# Minibinder variants against an Azospirillum hemerythrin-like protein

The target is a hemerythrin-like domain-containing protein from Azospirillum, possibly represented here by a single domain. Its site is a mostly helical surface where nonpolar side chains lie among charged and polar ones. All structures and binding effects described here are computed, not measured.

Target sequence: MQPSARFPWKSEYTVGNESIDEQHRTLLELAGLLHMAVAAGQGYKIIQNAFAALVKYTEEHFSDEEQFWIDAKSAVVEKHKRLHRQITEELLALRFEGPYGVVFCTPNELTNWVEHRLIVHFIEEDQGVYRSLTPNIKRKRASA

Starting minibinder, 63 residues: QDDNFKSRENIEKHFSAWVMIVLRNPGLKKIPSIRNLFKFLKRVFLSFGGKDPIILKFIKDFN

Folding the sequences together gives this model.
């Protein structure tokens, strides 16, 4: 099974901004690679660097998103900064220092964060914001 | 051999998956942990004489 297949991109995650949608897809791909490493029992160097990459990309993505909304003068900026901080703190908690060294999450704990926090955020929290910023969004992807 | 290389196939599969994502998302190269990961995976891959042509081409171009 390929890492990108663990958390495949689905059109229903689309917010309608090409750059942000590509960043959302990249988050899922990085999470999939971390999942693959944890599930395969890879060594500390592989898992730690994969985890750090996901954290760094998540932080940069959220910062870019917040700046985009600040520039657009969106009223939801402060609420979404709080949501972003919460999501990031939950991600960071998937790795912690224990009395016998670093402990990483199980594959199921990572899957829970991706599916029940990150993807939910794309759909329930981001889509509305981006649609309000671009009221004339063409429905090229709304095929039925 | 080395306990870290007990599964050459798994390391090659993992490295190939990283190569594919970075090829699609070139900006990921700027992230230090991805650079560190590739340096480690390259060393491991070459140490067991890896021959995957996609990985070999990527290693040539990544530096």

Each variant mutates the binder and is compared with the running best, initially the starting design.

## Helices 1 and 3 and the N-terminal loop

The predicted verdict on p.Ile11Ala/p.Ile34Val/p.Leu37Glu is strongly detrimental. Beforehand, binder Leu37 in helix 3 rests against target Ile46 and Asn49, binder Ile34 meets target Ala53, and binder Ile11 in helix 1 grazes target Gln42 and Ile46. The variant cannot be placed reliably on the target and is dropped. A carboxylate beside a nonpolar side chain is a plausible cause, but the mutations are not separated.

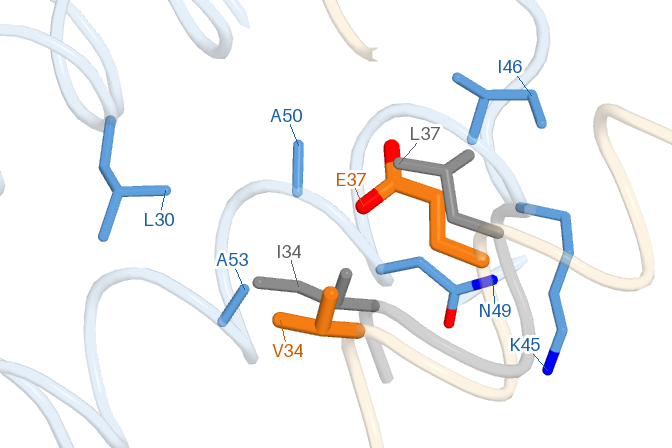
Binder p.Leu37Glu/p.Ile34Val near target Ile46, Asn49 and Ala53, with old side chains gray, new ones orange and target residues blue. The close-ups each come from a single predicted structure, whose polar contacts are dashed; the discussion ignores those that don't recur across predictions.

Under p.Ile11Phe/p.Leu23Glu/p.Leu41Phe, interaction with the target is expected to be essentially unaffected. Binder Phe41 lies against target Ile46 as the leucine does, while binder Phe11 and Glu23 make no lasting contact. The larger rings apparently find no additional surface to cover, and the starting design stays.

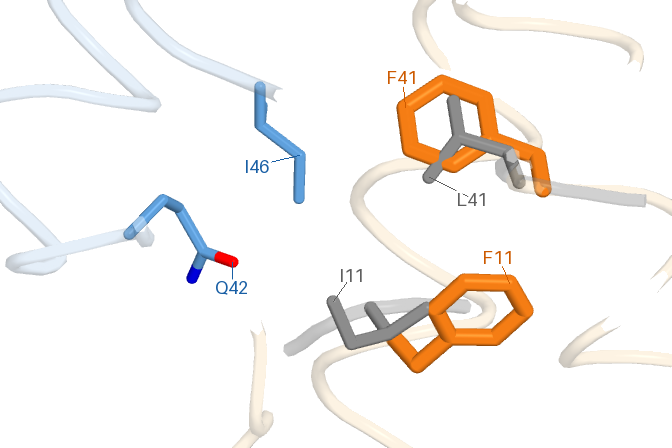
Binder p.Leu41Phe/p.Ile11Phe with target Gln42 and Ile46.

The mutation p.Ala17Tyr is a predicted gain for binding. In helix 1, alanine reaches only target Pro3, whereas tyrosine spreads across target Ala5, Glu29, Gly32, Leu33 and Met36, probably covering surface that a methyl group leaves open. Binder His14 gains a hydrogen bond to the target Leu33 backbone, and binder Asn36 to target Asn49, although binder Trp18 loses contact with target Leu30 and Ala50. This variant becomes the running best.

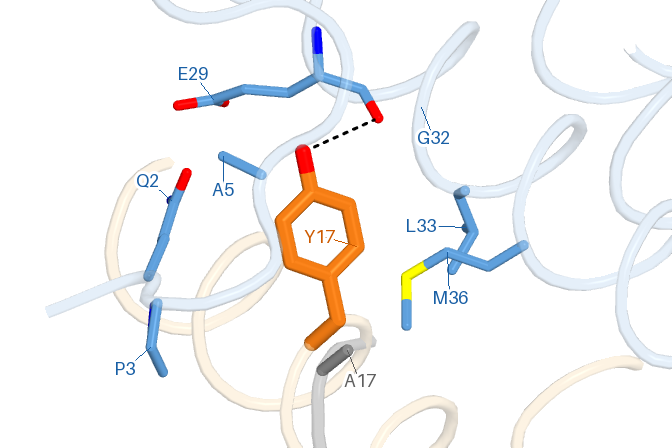
Binder p.Ala17Tyr with target Pro3, Ala5, Glu29, Gly32, Leu33 and Met36.

For p.Lys6Glu, the computed verdict is strongly detrimental. The lysine, in the binder's N-terminal loop, only brushes target Gly41, and glutamate holds no steady contact. Binder His14 loses its hydrogen bond, and binder Leu28 parts from target Leu30. These changes do not readily explain so large an effect, so the charge reversal may act indirectly. Lysine is retained.

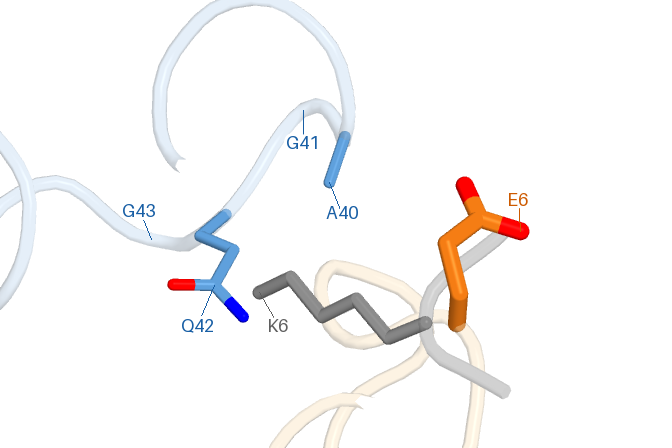
Binder p.Lys6Glu beside target Ala40, Gly41, Gln42 and Gly43.

## Helix 3 along target Lys45 to Ala53

With p.Asn36Ala, modelled interaction with the target is disfavoured. Binder Asn36 lies against target Asn49 and hydrogen-bonds to it, while alanine scarcely reaches it. The loss of an amide able to pair with this polar residue is the likely cost, and asparagine stays.

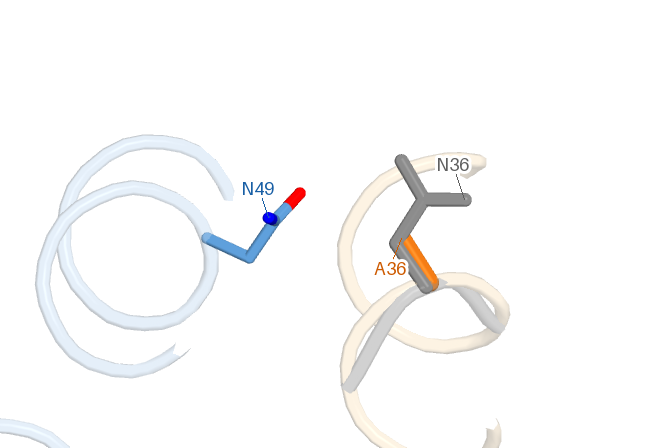
Binder p.Asn36Ala opposite target Asn49.

The mutation p.Ile34Thr is a predicted loss for binding. Isoleucine sits against target Ala53, which threonine only grazes, and the hydrogen bond from binder His14 also disappears. A shorter, more polar side chain seems a poorer match for the alanine's methyl group. The running best is unchanged.

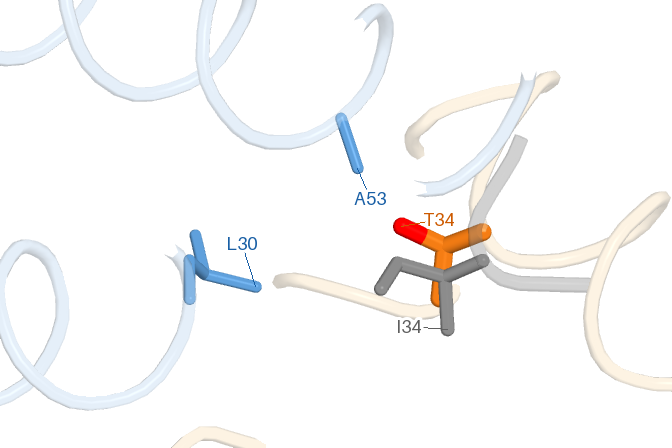
Binder p.Ile34Thr with target Leu30 and Ala53.

The p.Phe40Arg variant is computed to be severely detrimental. Binder Phe40 covers target Lys45 and Ile46, but with arginine no dependable bound arrangement emerges. The ring presumably suits the hydrocarbon parts of these residues, whereas arginine would bring positive charge close to the lysine. Phenylalanine is kept.

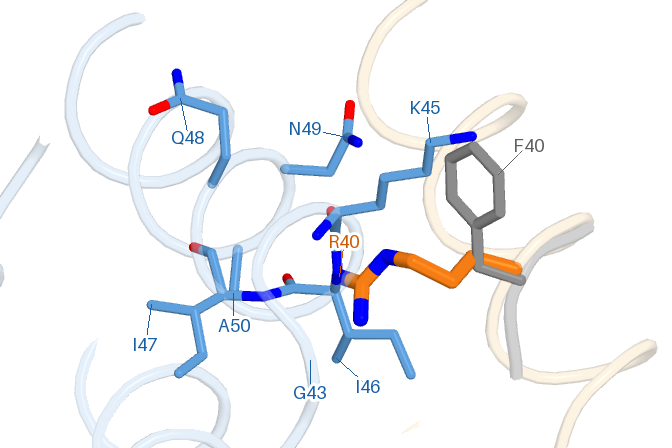
Binder p.Phe40Arg, laid onto the earlier design's pose, near target Lys45, Ile46 and Asn49.

## Helix 1 along target Glu29 to Ala37

Under p.Arg24Lys, interaction is predicted to be strongly disfavoured. Binder Arg24 forms a salt bridge with target Glu29 despite the like charge of nearby target Arg25. Lysine keeps that bridge, while binder Asn36 loses its packing against target Asn49. The contacts leave the size of the loss unexplained, though arginine's broader hydrogen-bonding group may matter. Arginine remains.

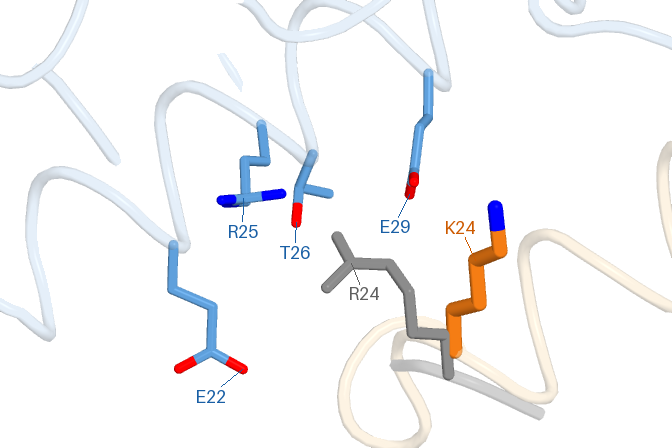
Binder p.Arg24Lys among target Glu22, Arg25, Thr26 and Glu29.

The mutation p.His14Phe is a computed gain for binding. Phenylalanine gives up histidine's hydrogen bond to the target Leu33 backbone, keeps the packing against target Leu33, Met36 and Ala37, and adds target Ile46. Nonpolar coverage appears to be worth more than the bond in this hydrophobic patch. Elsewhere, binder Ser33 gains a hydrogen bond to the target Asn49 backbone, and binder Leu41 leaves target Ile46. The running best now carries Phe14 and Tyr17.

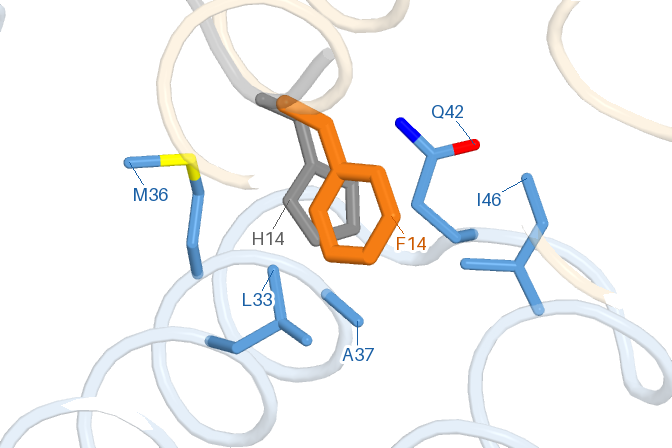
Binder p.His14Phe with target Leu33, Met36, Ala37 and Ile46.

The predicted verdict on p.Ile21Lys is severely detrimental. Binder Ile21 nestles against target Glu29 and Leu33, and the lysine variant yields no trustworthy complex. Although the glutamate might seem a partner for lysine, losing compact nonpolar packing and partly burying a charge probably outweigh any attraction. Isoleucine stays.

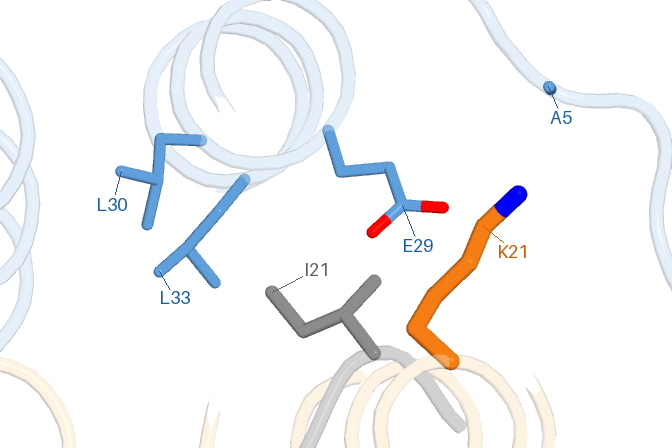
Binder p.Ile21Lys with target Glu29, Leu30 and Leu33.

## The patches around target Ala53 and Met36

With p.Ser33Ala, modelled interaction is practically unaffected. At the start of helix 3, binder Ser33 hydrogen-bonds to the backbone of target Asn49 and Ala53. Alanine forfeits these bonds but still fits against target Asn49, Ala52 and Ala53, suggesting that the hydroxyl is dispensable. The running best does not change.

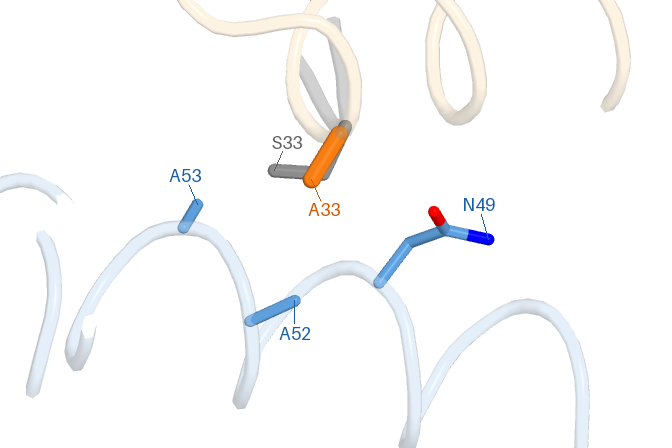
Binder p.Ser33Ala against target Asn49, Ala52 and Ala53.

The mutation p.Tyr17Trp is predicted to be binding-neutral. In the running best, tyrosine hydrogen-bonds to the target Glu29 backbone and contacts target Leu33 and Met36. Tryptophan keeps the methionine contact and exchanges the others for target Pro3, Ser4 and Ala5. Either aromatic residue seems to find useful surface, and tyrosine is retained.

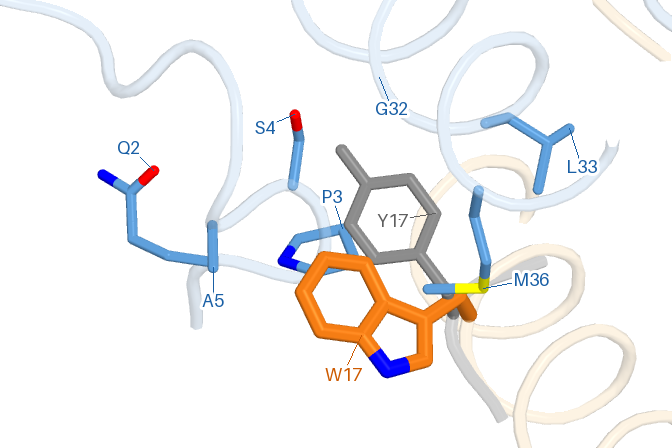
Binder p.Tyr17Trp with target Pro3, Ser4, Ala5, Leu33 and Met36.

For p.Ile31Leu, the computed verdict is detrimental. From the loop before helix 3, both isomers touch target Ala53, Lys56 and Tyr57. Binder Ser33 loses its bond to the target Asn49 backbone, but p.Ser33Ala suggests that this costs little. The contacts therefore offer no clear explanation; isoleucine's branching may simply suit the loop better. The mutation is dropped.

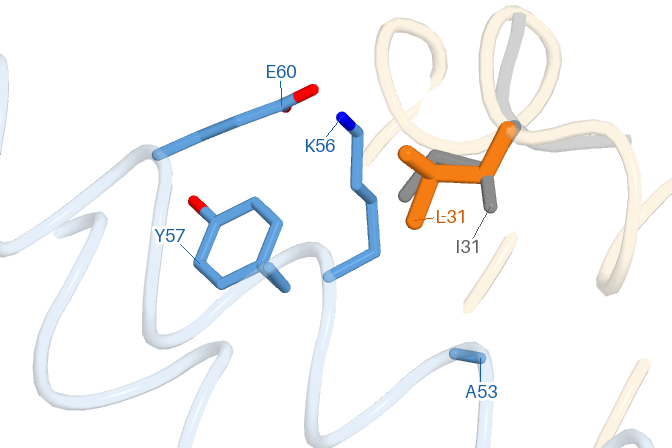
Binder p.Ile31Leu with target Ala53, Lys56 and Tyr57.

Under p.Asn10Tyr/p.Ile31Val/p.Asn36Asp, interaction is expected to be heavily disfavoured. Beforehand, binder Asn10 in helix 1 meets target Ala40, binder Ile31 covers target Ala53, Lys56 and Tyr57, and binder Asn36 hydrogen-bonds to target Asn49. The variant has no reliable placement and is set aside. Added bulk at position 10, shorter reach at 31 or new charge at 36 could each contribute.

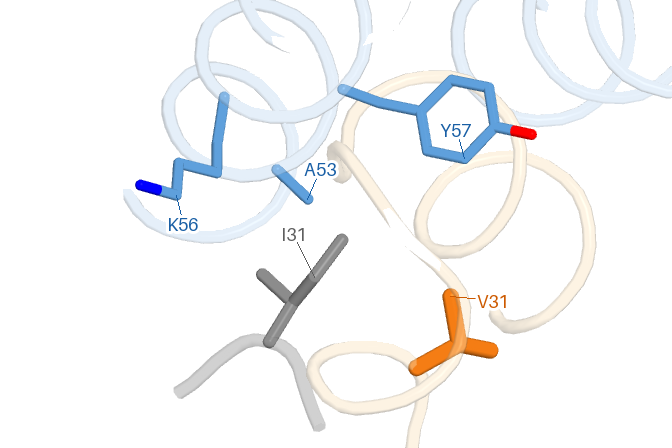
Binder p.Ile31Val, laid onto the earlier design's pose, with target Ala53, Lys56 and Tyr57.

The mutation p.Phe14Leu is modelled as binding-neutral. Leucine preserves the contacts with target Leu33, Met36 and Ala37 and trades target Ile46 for Gln42, while binder Leu41 and Val44 pick up contact with that isoleucine. Hydrophobic character thus seems more important here than aromaticity. Phenylalanine stays in the running best.

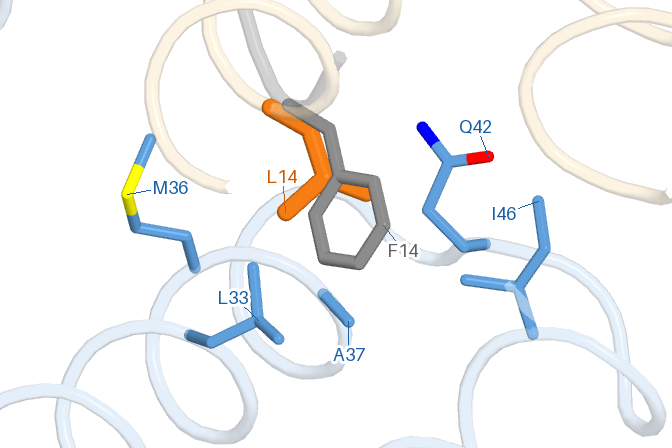
Binder p.Phe14Leu with target Leu33, Met36, Ala37, Gln42 and Ile46.

The predicted verdict on p.Asn10Glu/p.Trp18Phe/p.Ser33Ala is beneficial. Binder Glu10 only skims target Ala40, where asparagine packs, and target Gln42. Binder Phe18 in helix 1 keeps tryptophan's contact with target Leu33, and binder Ala33 again keeps serine's packing without its hydrogen bonds. The binder's N-terminus also engages, with Gln1 and Asp2 forming backbone-to-backbone hydrogen bonds to target Tyr44 and Lys45, respectively. Since p.Ser33Ala alone is neutral, the gain probably involves one or both of the other mutations, but neither is isolated. All three are carried forward.

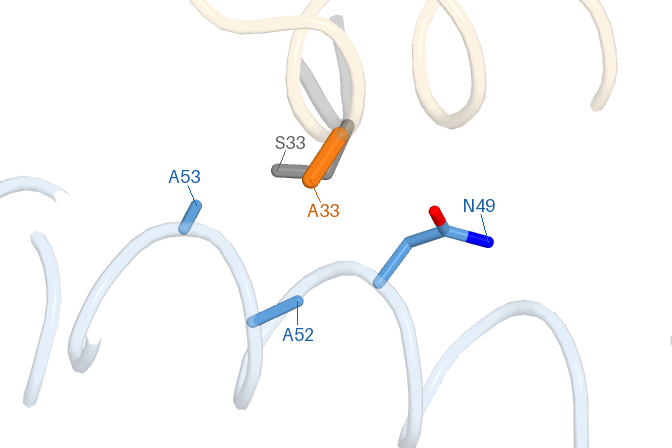
Binder p.Ser33Ala beside target Asn49, Ala52 and Ala53.

## The whole interface

The overall best design is p.Asn10Glu/p.His14Phe/p.Ala17Tyr/p.Trp18Phe/p.Ser33Ala. It ranks far above the start in predicted binding, and its interface is modelled with confidence.

Final sequence: QDDNFKSREEIEKFFSYFVMIVLRNPGLKKIPAIRNLFKFLKRVFLSFGGKDPIILKFIKDFN

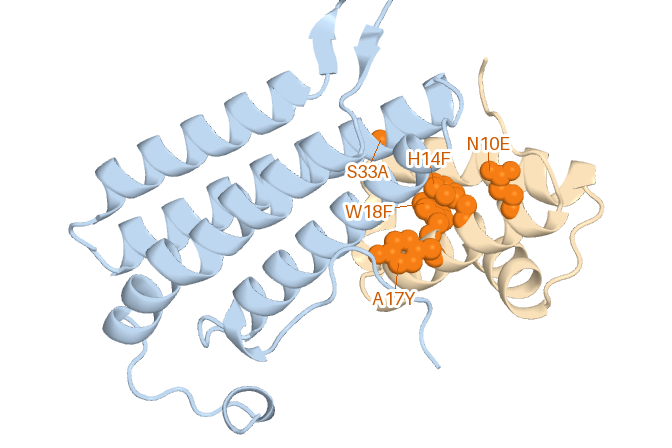
The final complex, with the target pale blue, the binder pale orange and side chains that differ from the start as orange spheres.

The predictions favour a nonpolar helix 1 face over target Leu33 and Met36. On the binder, this means phenylalanine or leucine at position 14, tyrosine or tryptophan at 17, and isoleucine at 21, alongside an aromatic residue at 18. At the polar margins, they favour binder Arg24 facing target Glu22 and Glu29, and binder Asn36 facing target Asn49.

Along helix 3 and its preceding loop, they favour binder Ile31 against target Lys56 and Tyr57, binder Ile34 against target Ala53, and binder Phe40 against target Lys45. Serine or alanine serves at binder position 33. Binder Leu37 probably matters too, although it is changed only in combination, and the N-terminal loop adds contacts from target Gly41 to Ile46.

The changes to avoid, on these predictions, are charged residues at the binder's nonpolar positions 21, 40 and probably 37, charge reversal at 6, threonine at 34 and alanine at 36. Even conservative replacements, lysine at 24 and leucine at 31, are predicted to weaken binding.